Side chain replacements in a nanobody against a DUF952 protein

A loop tyrosine, with a broad aromatic ring for a binder to lean against, was the landmark of the site studied here. It belonged to a DUF952 domain-containing protein, and the binder was a nanobody of 119 residues. All structures and binding outcomes described here were computed, and none was measured.

Target sequence: MIFHITRMEEWEKATQEGMYTSQHLEKEGFIHCADPHQIIKVANSLFQNQTGLAILAIDPTQVSAEIKYEDLYNVGEDFPHIYGPLNIEAVICVSTFGPENDGTFRLPTRMKELLRD

Starting nanobody: EVQLVESGGGLVQPGGSLRLSCAASGRTLFISYMGWFRQAPGQEREFVALIFIPSGSTDYSDSAKGRFTISRDNAKNTVYLQMNSLKPEDTGVYFCAAARAWGDDFDYWGQGTQVTVSS

Co-folded model of the target and the binder:
Amino acid sequence: MIFHITRMEEWEKATQEGMYTSQHLEKEGFIHCADPHQIIKVANSLFQNQTGLAILAIDPTQVSAEIKYEDLYNVGEDFPHIYGPLNIEAVICVSTFGPENDGTFRLPTRMKELLRD
Amino acid sequence: EVQLVESGGGLVQPGGSLRLSCAASGRTLFISYMGWFRQAPGQEREFVALIFIPSGSTDYSDSAKGRFTISRDNAKNTVYLQMNSLKPEDTGVYFCAAARAWGDDFDYWGQGTQVTVSS
């Protein structure tokens, strides 16, 4: 299971259109994702104090586009990147994703439960 | 945070060349783009060039194409703008900018370096 953070309105648009694309896909050629052990570090580093977000839990075996694990930014670990549009059927769980009172993030309970299974 | 420091500006004659540098420091992990913008007096800041740090892919404004080259040295967290065949209309303050991964906009800006092209 891999994760993606986006704007809630962008996810809603994707469900109406049947495919999720991000401006990162258009500009960079891929959609940014993270493994379970990476996603909260990403959220706290890059999304601190942002609101209006959604977190997507994605089944990588259901993604139609190619997934590459790469350390594009030389941070010492590989991240999953989706090289094409994300078919919405691969998204198995979606939650609103907002910071706690201290501005940091926690994984939603429903998604923690999916990881235990 | 990310701090950006430009250098290499100055006075040059038309047809001359300059090489600008922009060094990034601080929390430089996850920098996805670095780029150059310029602003002449009384004008809006305009795009000049950008580079996607992971792949080295570049993009240029129409006025920069064929004359300017953006490049990177990832080991030094530095980008360069080689400016050739300079014209008086290239005069302005050149700003370095950076964007981090997963972000949409250039969030970090340098203080700028003056480039003056005159006879």

Residues were numbered sequentially along each chain, not by an antibody scheme. That tyrosine, target Y73, met binder S32 from CDR1, P54 from CDR2 and A101 from CDR3. Binder F30 covered a hydrophobic patch formed by target L46, V75 and F79, while binder W102 reached into a pocket that included target H32, V42 and F47. Each candidate was made from the incumbent, the best design up to that point, and compared with it.

The first candidate, F30Y+P54R, had severely compromised predicted affinity. Binder F30 had rested on the hydrophobic patch, and P54 against target L72 and Y73. A new hydroxyl and a long charged side chain may both have suited these largely nonpolar surfaces poorly, but the candidate could not be placed reliably on the target, and neither replacement was tested alone.

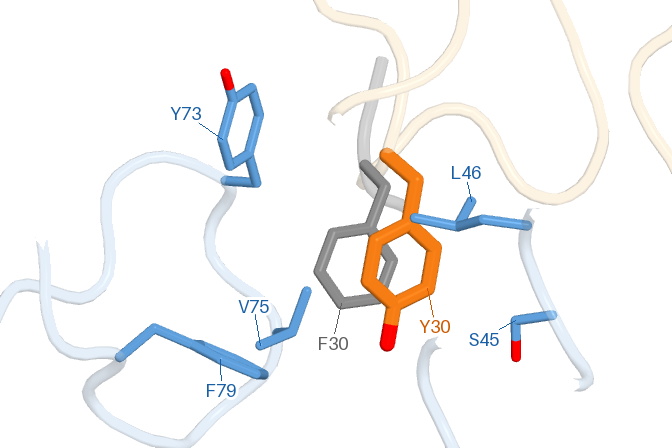
Binder F30Y near target L46, V75 and F79, with the old side chain gray, the new one orange and target residues blue. In every panel, a dashed line is a polar contact in that particular model; a bond that most other predictions lack is treated as absent in the text.

When R27I+G103N was introduced, the modelled complex was about as tight as before. Binder R27 had grazed target S45, and I27 found no lasting partner. N103 kept glycine's faint contact with target H24 and brushed L46 and Q50. Elsewhere, binder Y33 and D104 gained hydrogen bonds to target E28 and H24 respectively, perhaps offset by D104 approaching the like charge of E28. The starting design remained the incumbent.

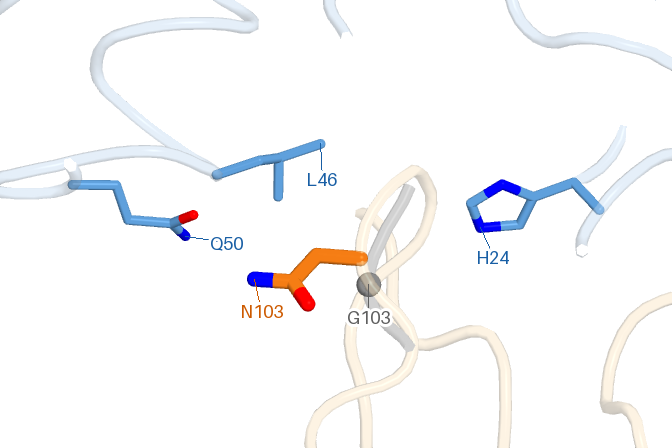
Binder G103N beside target H24, L46 and Q50.

F30S+G103T seemed to hurt predicted binding, and no dependable arrangement of the complex emerged. Serine removed the ring that had covered target L46, V75 and F79, while threonine put a branched side chain in place of a flexible glycine near target H24. Lost hydrophobic burial was a plausible cause, though a stiffer loop could also have contributed.

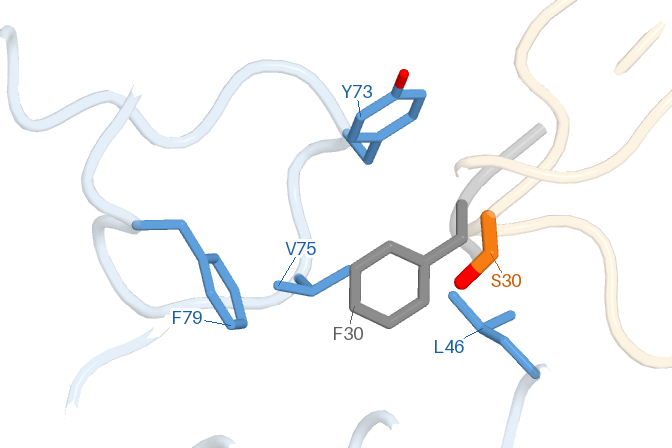
Binder F30S with target L46, Y73, V75 and F79.

Candidate I31V+P54Y was predicted to be affinity-lowering. Binder I31 had only skimmed target Y73, whereas P54 had lain against both L72 and Y73. The new binding geometry was uncertain, so it could only be inferred that a compact, rigid proline fitted there better than a bulky tyrosine.

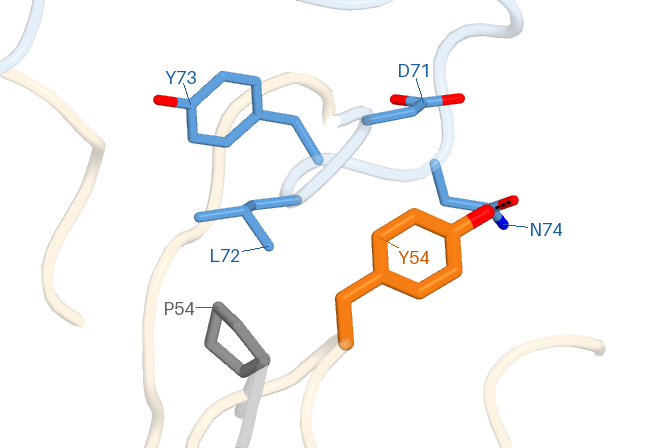
Binder P54Y beside the target stretch from D71 to N74.

The F52W+W102L form was expected to grip the target far less tightly. Binder F52 had touched target E28 and the target's own F30, and W102 had filled the pocket, hydrogen bonding to target H32 and, through its backbone, to H24. Enlarging one ring may have caused crowding, and removing the other may have left a cavity, but there was no trustworthy complex in which to check either idea.

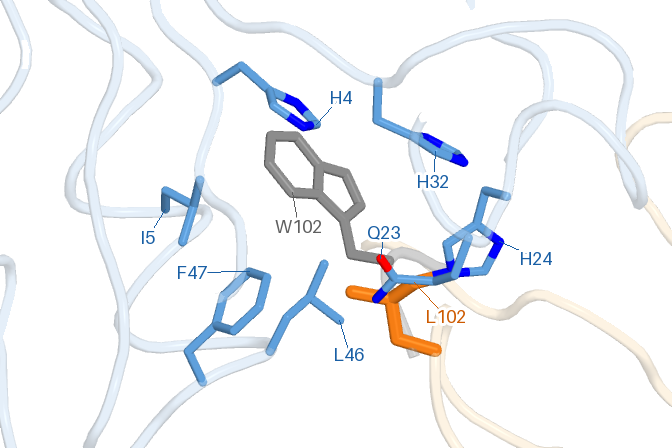
Binder W102L among target H4, I5, H24, H32, L46 and F47.

For F30W+G103H, predicted affinity improved. Binder W30 retained the contacts with target L46, V75 and F79 and extended to Y73. Where glycine had scarcely reached target H24, H103 lay against L46 and F47, hydrogen bonded to Q50 and the backbone of L46, and used its own backbone to bond to H24. Binder Y33 also gained contact with target K27, and binder D104 a hydrogen bond to target H24. Both the wider aromatic surface and the new polar contacts could have helped, and both replacements were carried forward.

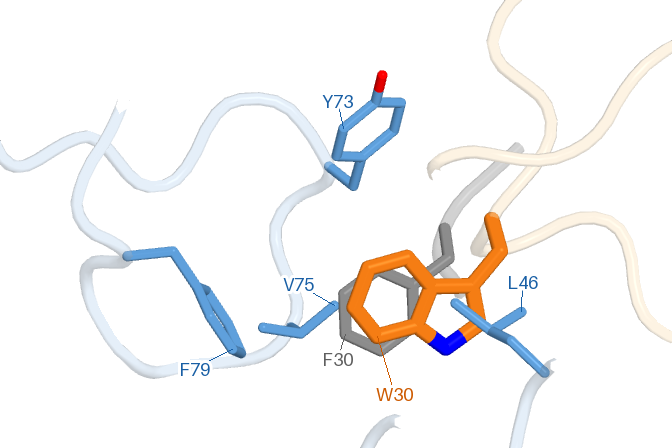
Binder F30W with target L46, Y73, V75 and F79.

With L29F+A101S introduced, the computed complex was much weaker and had no well-defined geometry. Binder L29 had contacted target V75, and A101 had set its methyl group against target Y73. Phenylalanine may have been too bulky for the first spot, or serine too polar for the second.

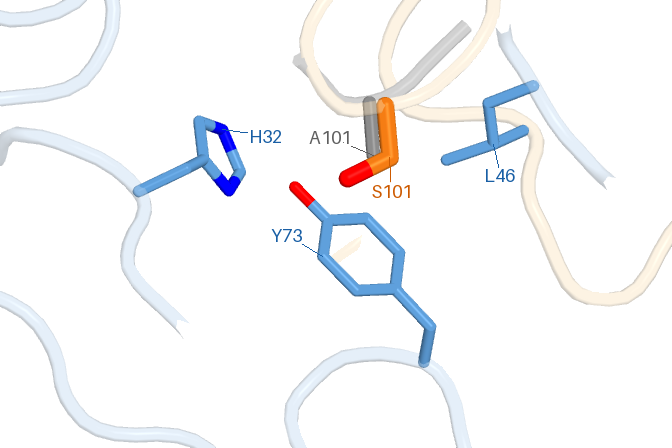
Binder A101S near target H32, L46 and Y73.

S32A+W102E+D105Y seemed to help binding in the predictions. Binder A32 touched target Y73 as serine had, and position 105 had no stable partner before or after. E102 gave up tryptophan's reach to target H4, I5, C33, A34, V42 and L46, but stayed against H32 and F47 and hydrogen bonded to H24. Binder W30 gained contact with target V42 and a backbone-to-backbone hydrogen bond with Y73, while binder Y33 traded its contact with target K27 for a hydrogen bond to E28. Binder H103 and D104 lost packing against target L46 and Q23 respectively. A smaller residue at 102 may have let W30 settle more closely, although no replacement was isolated. All three passed into the incumbent.

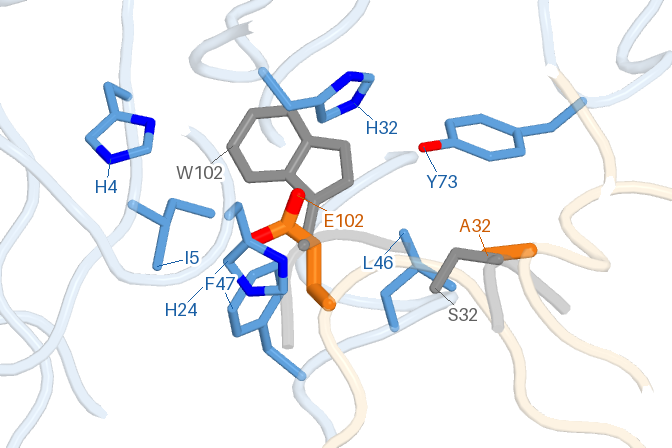
Binder W102E and S32A with target H24, H32, L46, F47 and Y73.

Candidate I53L+A99E was computed to be affinity-enhancing. Neither binder position made lasting contact with the target, before or after. Binder E102 lost its hydrogen bond to target H24 and its contact with H32, and came near the like charge of E28, so the contacts did not explain the gain. An effect on loop shape was possible. This candidate became the incumbent.

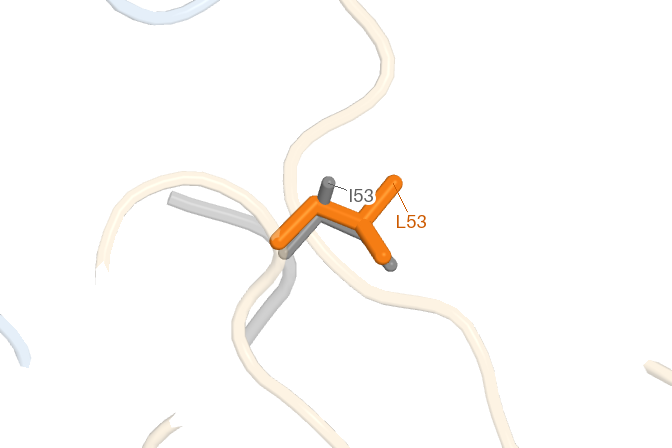
Binder I53L, with no target residue close enough to be drawn.

The P54F+R100I form was predicted to hold the target much less tightly. F54 kept proline's contact with target L72 but lost Y73. Binder R100 had lain along target L46 and hydrogen bonded to the backbone of S45; isoleucine, whose side chain cannot donate such a bond, hardly reached L46. Binder W30 also gained target S45 and lost H32. Either replacement could have loosened the fit.

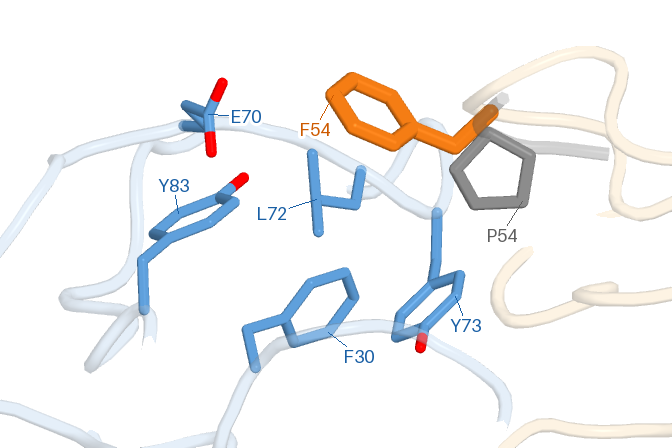
Binder P54F among target F30, E70, L72, Y73 and Y83.

Predicted affinity for R100L+E102W+H103L was heavily compromised. W102 refilled the pocket, and binder E99 gained a salt bridge with target K27. However, the leucines at 100 and 103, although touching target L46 and F47 respectively, lost the hydrogen bonds to the backbone of S45 and L46. Binder W30 also lost target H32 and its backbone bond with Y73. A full pocket apparently could not make up for these losses.

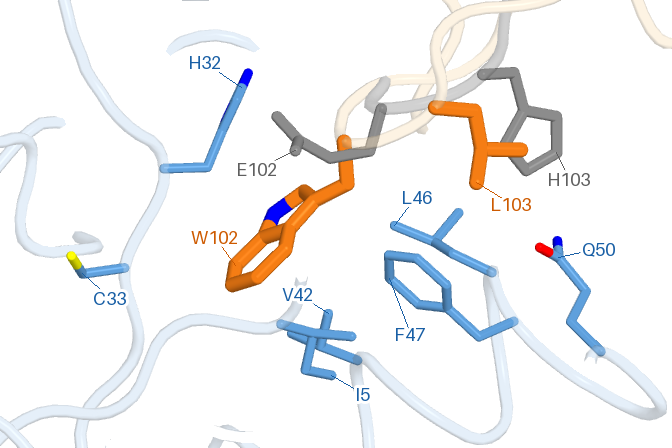
Binder E102W and H103L with target H32, V42, L46, F47 and Q50.

When F52G+H103Y+D104S was introduced, the predicted complex was far weaker, with no reliable placement of the binder. Glycine removed the ring that had met target E28, F30 and Y73, and tyrosine replaced the histidine bonded to the backbone of target L46. Binder D104 had only brushed target Q23 and H24, making the other replacements the likelier causes.

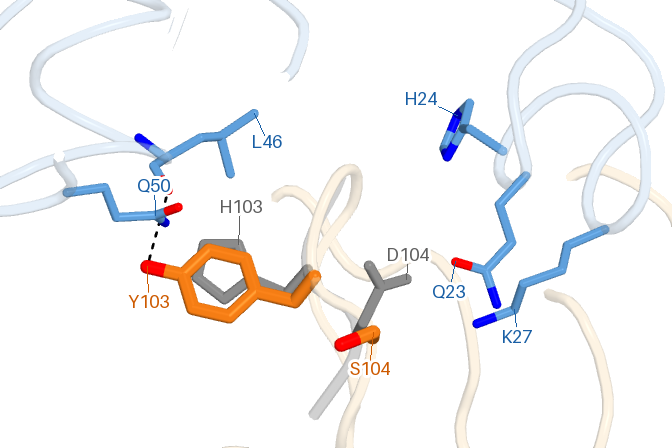
Binder H103Y and D104S near target Q23, H24, K27, L46 and Q50.

L29K+E102D+Y105D seemed to hurt modelled binding greatly. K29 turned leucine's glancing contact with target V75 into a closer one, with a hydrogen bond to its backbone. D102 still touched target F47, as glutamate had, and D105 lost only a faint contact with target Q50. These modest changes did not account for so large a decline.

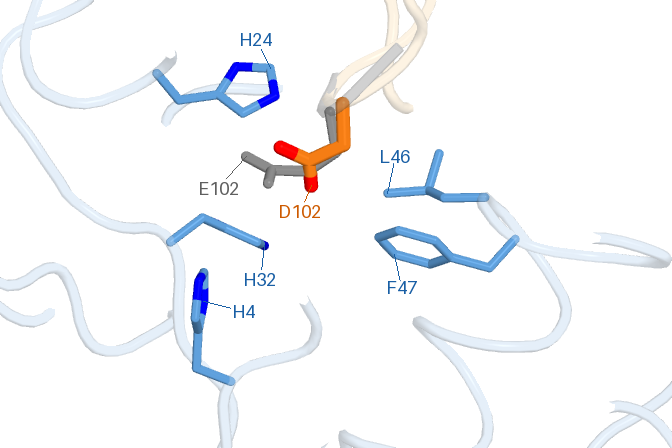
Binder E102D with target H4, H24, H32, L46 and F47.

Candidate L29F+I31Y+R100Y was predicted to be strongly affinity-lowering, and its position on the target was unresolved. Binder L29 and I31 had sat at the fringe of the target's Y73 loop, where larger rings may not have fitted. Replacing R100 also removed the side chain bonded to the backbone of target S45.

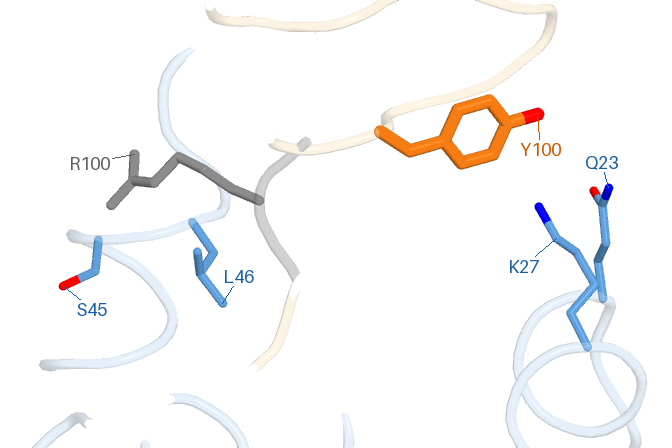
Binder R100Y, laid onto the incumbent's pose, near target Q23, K27, S45 and L46.

The W30V+R100T form was expected to have a much looser grip. Binder W30 had spanned target H32, V42, L46, Y73, V75 and F79, and R100 had reached S45 and L46. Short, branched side chains probably could not cover those distances, though the calculation gave no convincing complex to inspect.

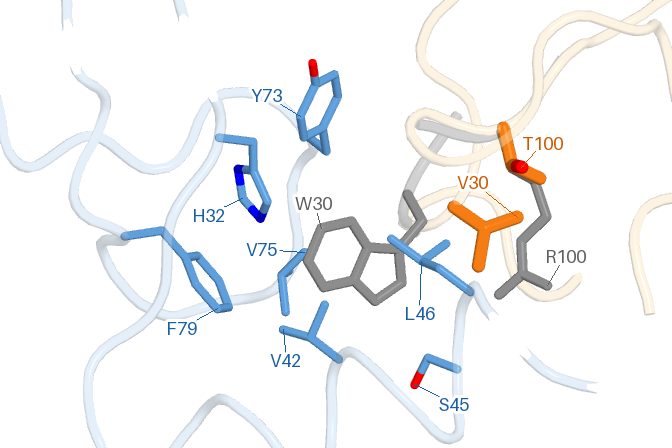
Binder W30V and R100T, laid onto the incumbent's pose, with target H32, S45, L46, Y73 and F79.

For E102W+H103N, computed affinity fell sharply. Tryptophan again occupied the pocket, where glutamate had touched target F47, but N103 lost histidine's bond to the backbone of target L46 and merely skimmed H24, L46 and Q50. Binder W30 again lost target H32, suggesting that the tryptophans competed for space. Because both returns to W102 also replaced H103, the two effects could not be separated.

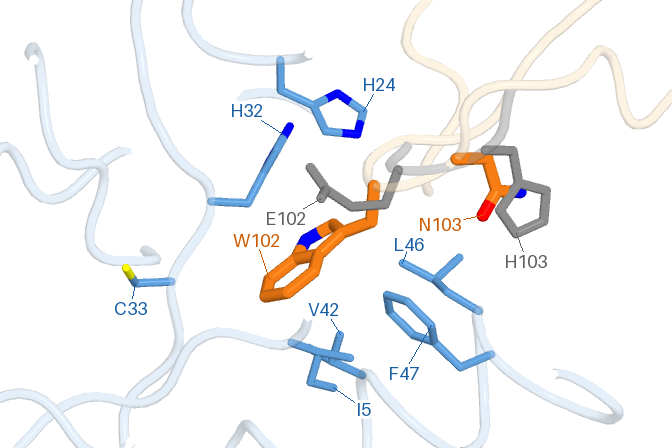
Binder E102W and H103N among target I5, H24, H32, V42, L46 and F47.

With W30F+H103G introduced, the modelled complex was far weaker and lacked a settled geometry. Restoring these starting residues shrank the ring on the hydrophobic patch and removed the side chain bonded to the backbone of target L46. The result supported the value of W30 and H103 as a pair, without showing which mattered more.

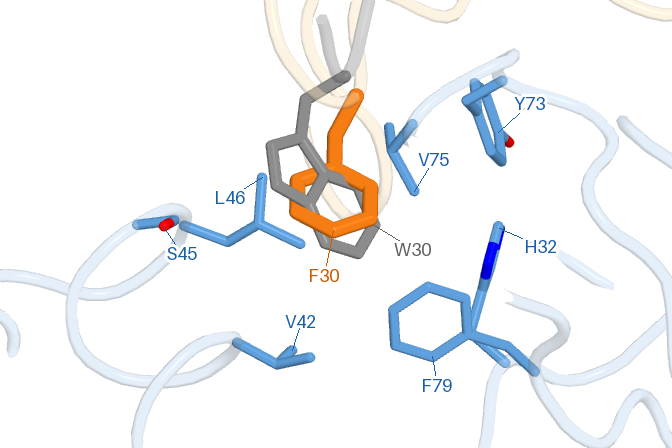
Binder W30F, laid onto the incumbent's pose, with target H32, V42, L46, Y73, V75 and F79.

The best design overall carried F30W+S32A+I53L+A99E+W102E+G103H+D105Y. Its predicted binding was far better than that of the starting nanobody, and its interface was modelled with confidence.

Final nanobody: EVQLVESGGGLVQPGGSLRLSCAASGRTLWIAYMGWFRQAPGQEREFVALIFLPSGSTDYSDSAKGRFTISRDNAKNTVYLQMNSLKPEDTGVYFCAAERAEHDYFDYWGQGTQVTVSS

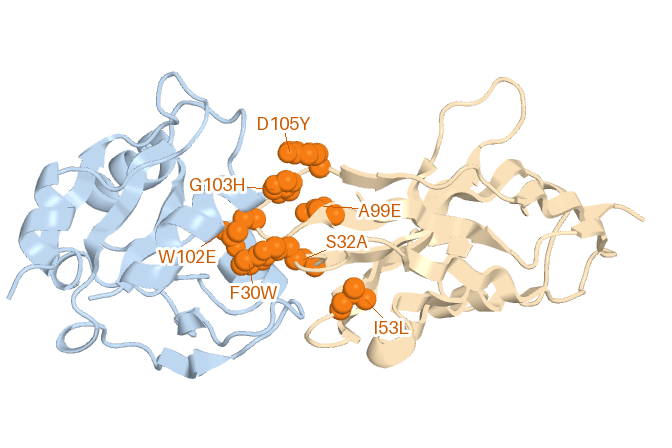
The whole final complex, with the target pale blue, the binder pale orange and side chains that differ from the start as orange spheres.

The predictions favored a large aromatic side chain at binder position 30, with tryptophan covering the target surface around L46, V75 and F79. They also favored hydrogen bond donors able to reach the backbone of target S45 and L46, supplied by binder R100 and H103. Around target Y73, the preferred binder set the compact A32, P54 and A101 alongside the ring of F52, while binder Y33 hydrogen bonded to target E28. At position 102, glutamate served in the best design despite leaving much of the pocket unfilled and lying near target E28. Binder L53, E99 and Y105 came along without a clear interface role.

The changes to avoid, by these predictions, were small residues at 30, bulky ones at 54, and the loss of F52, R100 or H103, with the caution that every replacement was tested in company. Filling the pocket more fully was no guarantee of better predicted binding: the favored design kept W30 closely seated and preserved its hydrogen bonds to the target backbone.